# Fitting a nanobody to a helical site on an ABM domain

The site on this ABM domain-containing protein from Campylobacterota posed a problem of mixed chemistry. Nonpolar side chains lay among glutamines and acidic residues on a mostly helical surface. Burying nonpolar groups is generally favorable, but polar groups covered along with them lose their bonds to water and need new partners.

Target sequence: MVYCIAEFKAKKGKEDELFNILKALETSTHEENGCIQYKVMRKIESPFAEGEHYGIVFNEIWESKEIFETHCQMPYIVQFFQQQCLDKSGLVEKWNVNLFE

Starting nanobody: QVQLVESGGGLVQPGRSLRLSCAASGYTSDIYIMAWYRQAPGKQRELVASINYFGFTRYADSVKGRFTISRDNGKNTVYLQMNSLKPEDTAVYYCNVDYTGYWGQGTQVTVSS

Predicted structure:
């Protein structure tokens, strides 16, 4: 089992649009072999939160690290990262992907 | 203008090694994924190996343990180290980036005794 927390911070005024794009990834990803959970969530108010928060999180569970790495190379994942994270015109200001066991 | 230039192919005996290179130019942003494909006569083009921005790799079963993909992000260049070459590895090898429709001319690899 591999647990992934993928954080995305949208550019100013773009959070709703980014969330919808990320939400659309759930359908194809749920069909991937070894995907146990793949859910996009928004941060809500928390009185215990400290520090910087990106605002949008994927909460992911994969059967193995190899399966997660294969997911990261699926065409729709590649398209998302290229268009939204690496292209200067994309909606993502910054992102951070962490793995847990 | 996007350009992909493959090199490093040749004629070699079985069991020998080759190193392929592909330089990508004309891109205005970082490349997320770089990949090698091959096409033998009369067959469909098939994925050989891919490597993403973070270094995650994937290999066709037929080449696992023999081939190694790597990339140099500073040069937008992808490499394929091909060890223990077999006659069934004979093909034209193409690189591709970000799963686009752009292809270079390819580089011929021929493994024959």

All structures and changes in binding described here were computed, not measured. A script chose the substitutions and made each mutant from the current lead, the best design up to that point. Residues were numbered sequentially along each chain, without an antibody numbering scheme.

Of the nanobody's binding loops, CDR1 initially lay across target V78, F81, Q82 and L86. CDR2 covered target F68, E69, C72 and Q73 and reached W95, while CDR3 met target Q73, P75, V78 and Q82.

## The surface around target Q82

The first mutant carried D98->N in CDR3 and was predicted to outperform the starting design by a wide margin. The aspartate had only rested against target Q82, whereas the asparagine hydrogen-bonded to it and also touched target V78. An amide can donate a hydrogen bond and is cheaper to bury than a carboxylate, which may explain the gain. Nearby, binder S29 gained a hydrogen bond to target D87, and the backbone of binder Y32 bonded to target Q82. This mutant became the current lead.

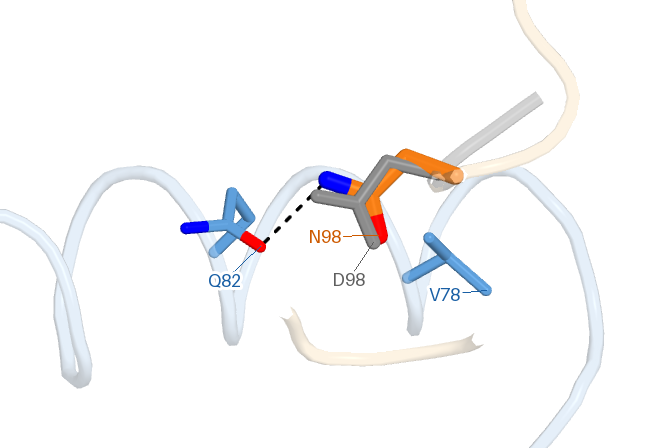
D98->N beside target V78 and Q82, with the old side chain gray, the new one orange and target residues blue, as in all the close-ups. Here and below, any dashes link polar atoms that lie close in one sampled model; only those that persist from model to model count as bonds in the text.

The mutant combining S29->N and Y53->F was classed as strongly affinity-reducing in the prediction. In the lead, S29 hydrogen-bonded to target Q82 and D87, and Y53 lay against target L86 and W95. Both substitutions removed a hydroxyl, but the mutant could not be placed reliably on the target, so the cause remained unresolved.

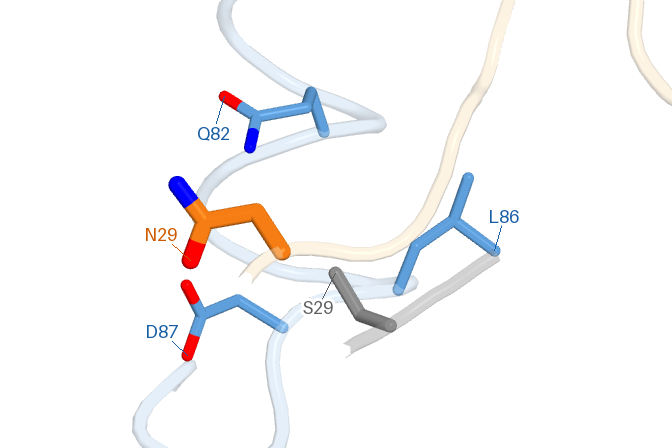
S29->N with target Q82, L86 and D87.

With I31->L, the modelled complex seemed about as tightly bound as before. Either isomer only grazed target Q82 and L86, so moving the side chain's branch point probably mattered little. Binder Y32 picked up packing against target C72, but the substitution was not kept.

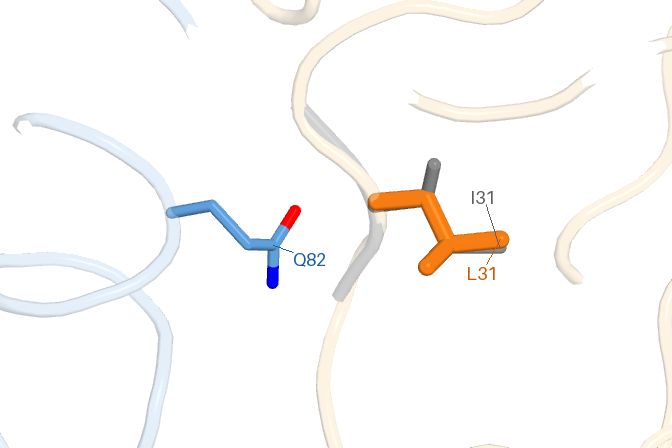
I31->L next to target Q82.

Predicted binding after S29->K and Y32->R deteriorated sharply. The tyrosine ring had covered target V78, F81 and L86, a nonpolar patch that would be expected to suit arginine poorly. Lysine, meanwhile, replaced a short hydrogen-bonding side chain with a long, flexible one. No dependable binding geometry emerged to show which did the damage.

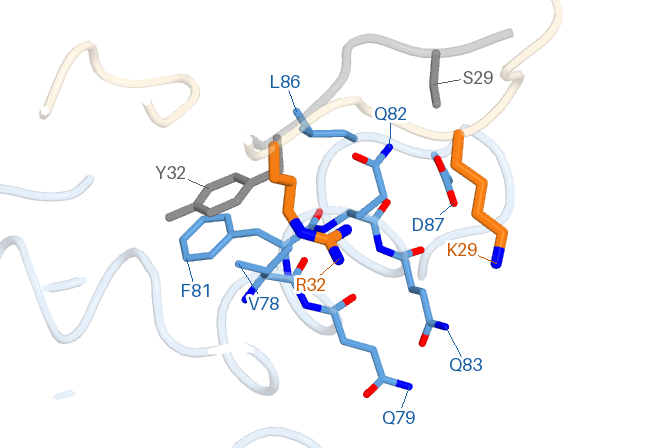
Y32->R and S29->K, laid onto the earlier design's pose, with target V78, Q79, F81, Q82, Q83, L86 and D87.

The pair I31->L and Y32->F outperformed the current lead in the prediction. Phenylalanine gave up the tyrosine's hydrogen bond to the backbone of target C72 but still covered target V78, F81 and L86. Binder N52 now bonded to that backbone instead, so the hydroxyl may have been dispensable. Because I31->L alone had been neutral, Y32->F was the likelier source of the gain. Both were carried forward.

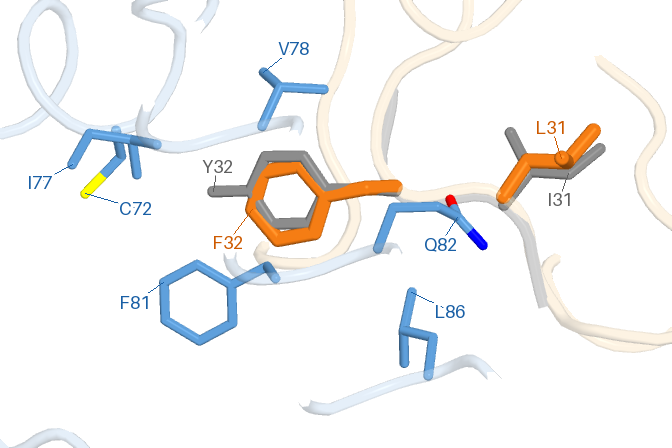
Y32->F and I31->L with target C72, I77, V78, F81, Q82 and L86.

## The stretch from target Q73 to V78

The R58->Y mutant was classed as affinity-neutral by the computation and was not retained. In the current lead, this CDR2 arginine only brushed target Q73, and tyrosine did the same. The position seemed too peripheral for the exchange of a charge for a ring to register.

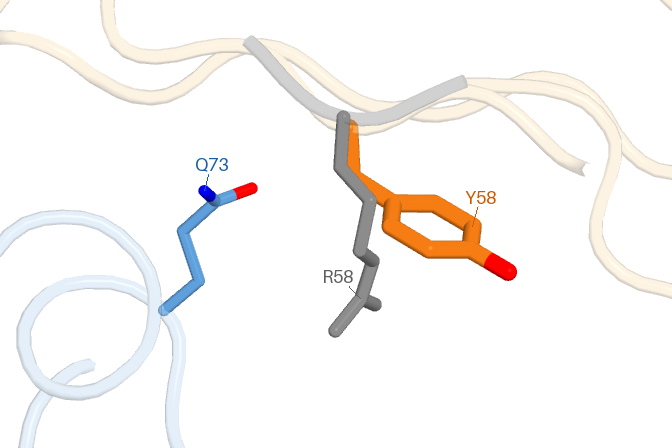
R58->Y near target Q73.

With Y99->T in CDR3, the modelled complex seemed far more loosely bound. The tyrosine had lain against target P75 and V78 while hydrogen-bonding to the backbone of target Q73. Threonine, presumably too short, made no lasting contact. Binder N52 also lost its hold on target C72 and Q73, so the disturbance reached a neighboring loop.

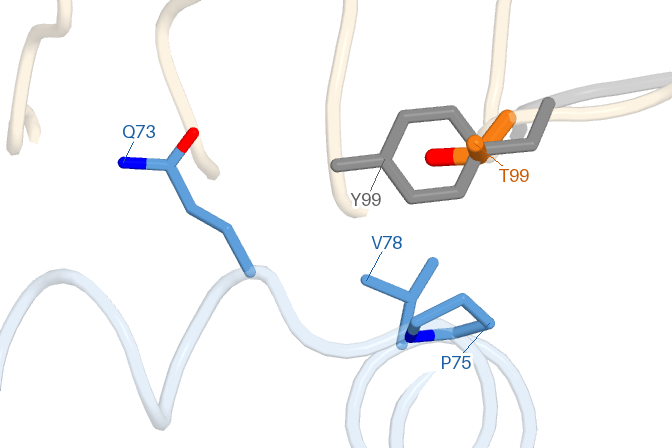
Y99->T with target Q73, P75 and V78.

Computed binding after I33->V and Y53->T deteriorated severely. I33 had packed against target Q73 and V78, and Y53 against target L86 and W95. Shrinking both side chains may have left too little surface in contact, although the mutant's placement was too uncertain to confirm this.

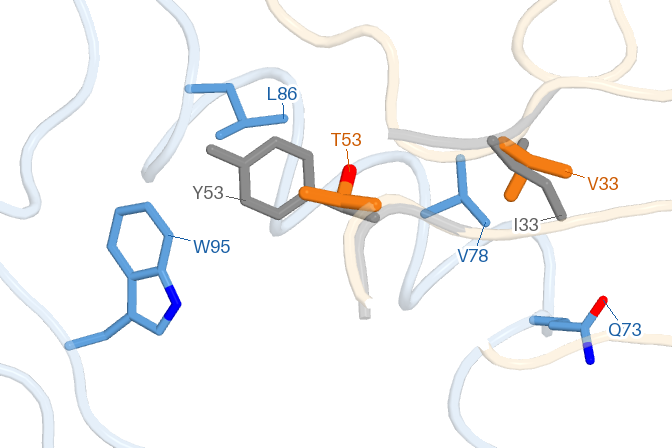
I33->V and Y53->T, superimposed on the earlier design's pose, with target Q73, V78, L86 and W95.

Y99->L was predicted to underperform the current lead. Leucine still touched target P75 but lost V78 and the hydrogen bond to the Q73 backbone, and binder N52 again lost its contacts. The penalty was smaller than with threonine, suggesting that nonpolar bulk replaced part of what tyrosine supplied.

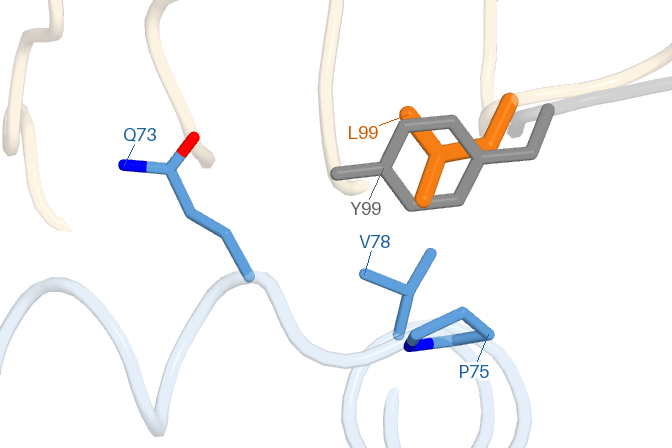
Y99->L with target Q73, P75 and V78.

The mutant bearing T28->E and I33->L in CDR1 was predicted to be affinity-enhancing and became the current lead. Position 28 made no stable target contact before or after, and leucine met target Q73 and V78 just as isoleucine had. The backbone of binder F56 gained a hydrogen bond to target Q73, perhaps through a small shift in fit. The contacts did not reveal which substitution helped.

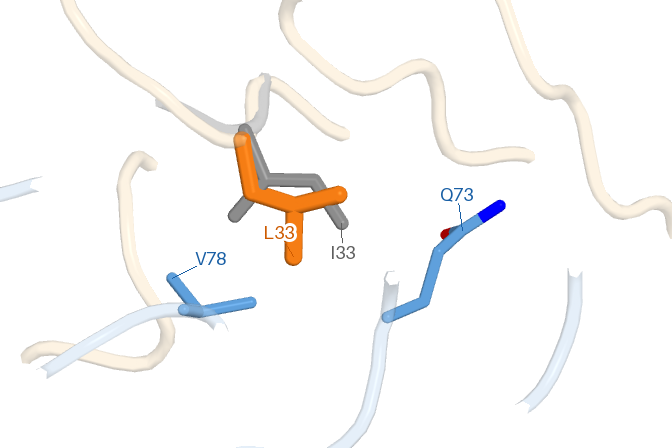
I33->L against target Q73 and V78.

## CDR2 and the surface around target C72

With F56->L, the predicted complex seemed more loosely bound. Phenylalanine had spanned target F68, E69 and C72, whereas leucine missed F68 and lost the backbone hydrogen bond to target Q73. Binder N52 and F54 also let go of target C72. Nonpolar character alone was apparently insufficient without the ring's reach.

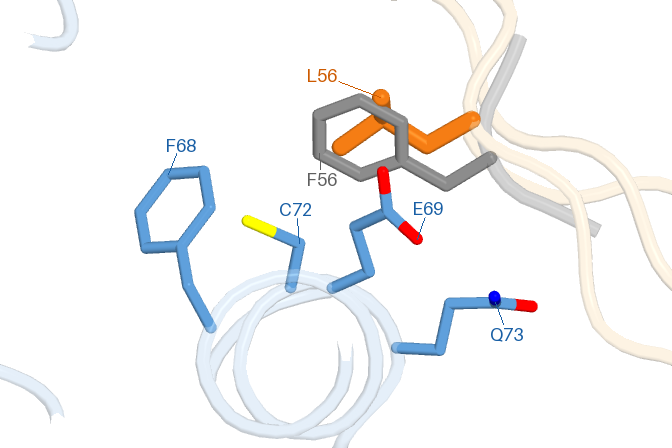
F56->L with target F68, E69, C72 and Q73.

Modelled binding after N52->F and F56->N deteriorated greatly. The new ring at 52 touched target C72 and Q73 but could not supply asparagine's hydrogen bond to the C72 backbone. The amide at 56 retained only target E69, and binder Y53 and F54 lost packing too. Ring and amide thus seemed suited to their original places, though their separate contributions were not isolated.

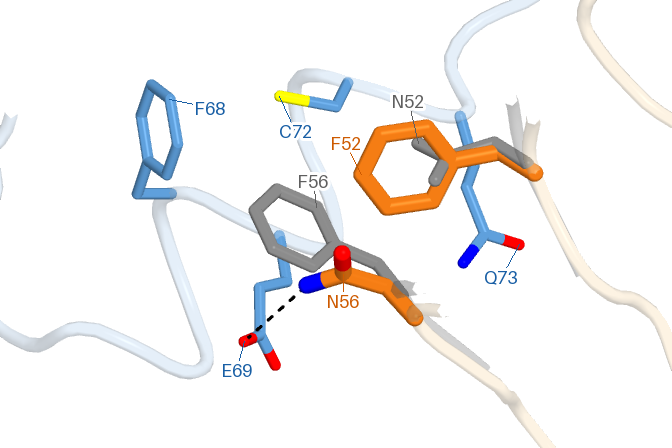
F56->N and N52->F with target F68, E69, C72 and Q73.

Together, N52->H and Y99->M fell far short of the current lead in predicted binding. Histidine preserved the bond to the target C72 backbone but no longer touched Q73. Methionine, like leucine before it, held only target P75. Binder F54 also lost target C72 and F81, and binder F56 lost target F68, suggesting a wider loosening of CDR2.

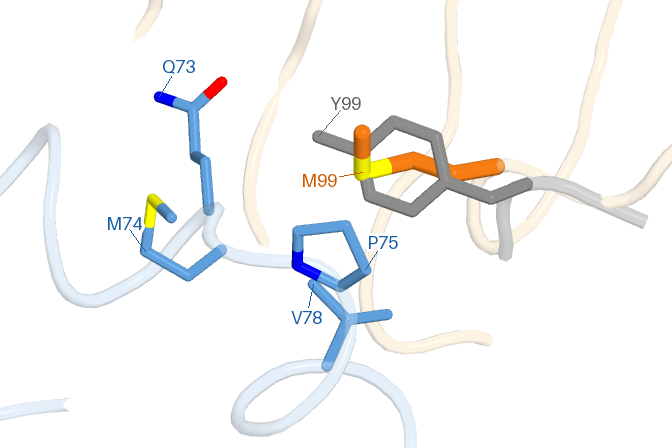
Y99->M with target Q73, M74, P75 and V78.

The mutant with I51->S and F54->W was computed to be affinity-reducing. Tryptophan kept target C72 and F81 but traded W95 for V97, and binder Y53 lost target W95 as well. The larger ring may have fitted less well. Position 51 only skimmed target Q73 in either form, but serine could have weakened the nanobody's own packing beneath the loop.

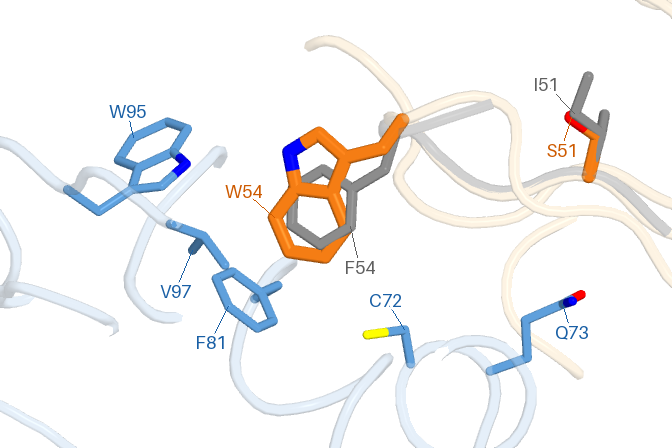
F54->W and I51->S with target C72, Q73, F81, W95 and V97.

With F56->Y and Y99->Q, the complex seemed less tightly bound in the model. Tyrosine at 56 preserved the ring's packing but lost the backbone hydrogen bond to target Q73, and binder N52 lost its contacts. Glutamine at 99 still bonded to the target Q73 backbone but did not cover P75 or V78. Of the mutants at 99, none had reproduced both the bond and the packing of tyrosine.

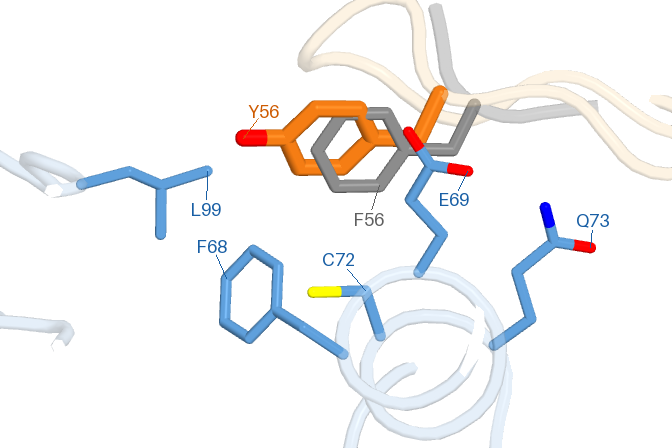
F56->Y with target F68, E69, C72, Q73 and L99.

## The flanks, near target L86 and F68

Predicted binding after S29->F and N98->D deteriorated steeply. Phenylalanine touched target Q82 and D87 but could not hydrogen-bond to them as serine had. Aspartate stayed against target V78 and Q82 without the amide's bond. Undoing the earlier gain at 98 probably contributed, while the cost of S29->F alone remained unknown.

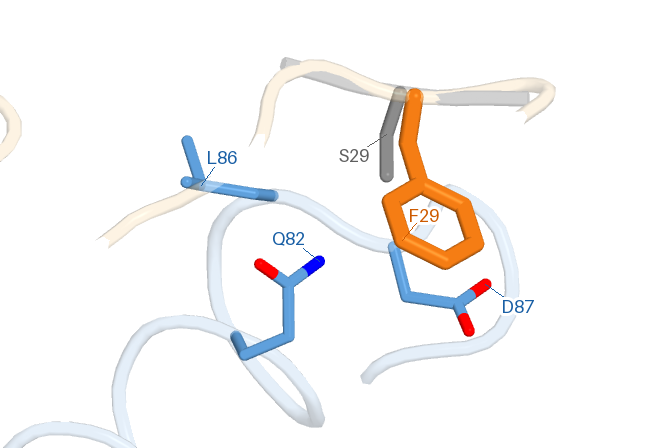
S29->F with target Q82, L86 and D87.

The combination of L31->R and I51->V was predicted to underperform the current lead by a large margin. Both original residues had made only glancing contact, L31 with target Q82 and L86 and I51 with target Q73, and the mutant had no reliable bound arrangement. The contacts therefore did not explain the loss, though an awkwardly placed charge or an altered loop shape was possible.

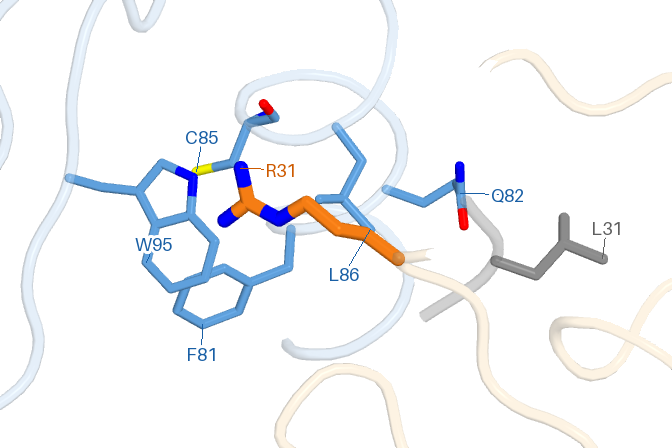
L31->R, overlaid on the earlier design's pose, with target F81, Q82, C85, L86 and W95.

The S50->A and Y53->K mutant was classed as strongly affinity-reducing in the model. Alanine lacked the hydroxyl that had bonded to target Q73, and lysine kept target L86 but lost W95. Either the missing hydrogen bond or the replacement of a ring by a charge beside nonpolar residues could have been costly.

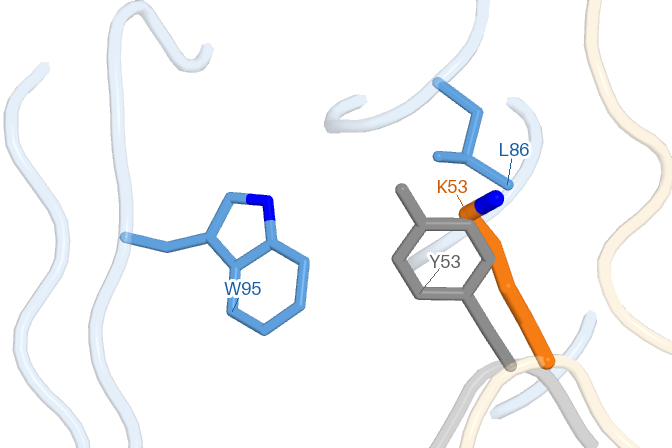
Y53->K with target L86 and W95.

With L31->F and F56->W, the computed complex seemed more loosely bound. Position 31 stayed marginal, while tryptophan retained the contacts of F56 and also reached the target's L99. Binder Y27 gained a hydrogen bond to target D87. However, binder N52 lost target C72 and Q73, and binder F54 lost target C72, so gains at the edges may have come at the expense of the center.

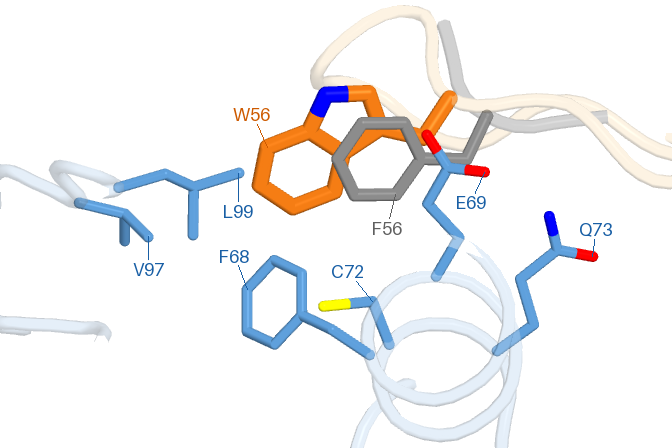
F56->W with target F68, E69, C72, Q73, V97 and L99.

## The interface as a whole

The best design was the lead established by T28->E and I33->L, which also carried D98->N, I31->L and Y32->F. It was predicted to bind far better than the starting nanobody, and its interface was modelled with confidence.

Final sequence: QVQLVESGGGLVQPGRSLRLSCAASGYESDLFLMAWYRQAPGKQRELVASINYFGFTRYADSVKGRFTISRDNGKNTVYLQMNSLKPEDTAVYYCNVNYTGYWGQGTQVTVSS

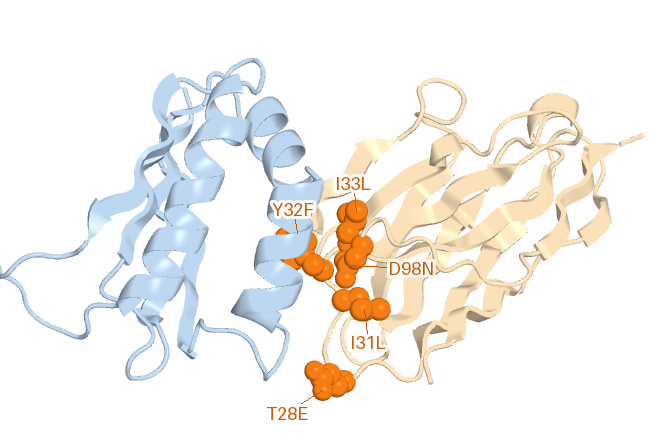
The whole final complex, with the target pale blue, the binder pale orange and side chains that differ from the start as orange spheres.

The predictions favored aromatic rings over the target's nonpolar patches: binder F32 on target V78, F81 and L86, binder Y53 and F54 around target W95, and binder F56 on target F68, E69 and C72. Binder L33 supplied aliphatic packing against target Q73 and V78. At binder position 99 they favored tyrosine, which both covered target P75 and V78 and bonded to the Q73 backbone.

Among these sat small, neutral hydrogen-bonding side chains: binder N98 for target Q82, binder S29 for target Q82 and D87, binder S50 for target Q73, and binder N52 for the target C72 backbone. The evidence was clearest for binder F56, N98 and Y99, whose positions were changed singly. Support for the others came from paired substitutions and modelled contacts.

The predictions argued against aspartate at 98 and against giving up the rings at 56 or 99. More tentatively, they disfavored positive charges at binder positions 29, 31, 32 and 53, and extra bulk at 52, 54 or 56. Overall, they favored conservative substitutions that kept the nonpolar patches covered and gave the target's polar groups a partner.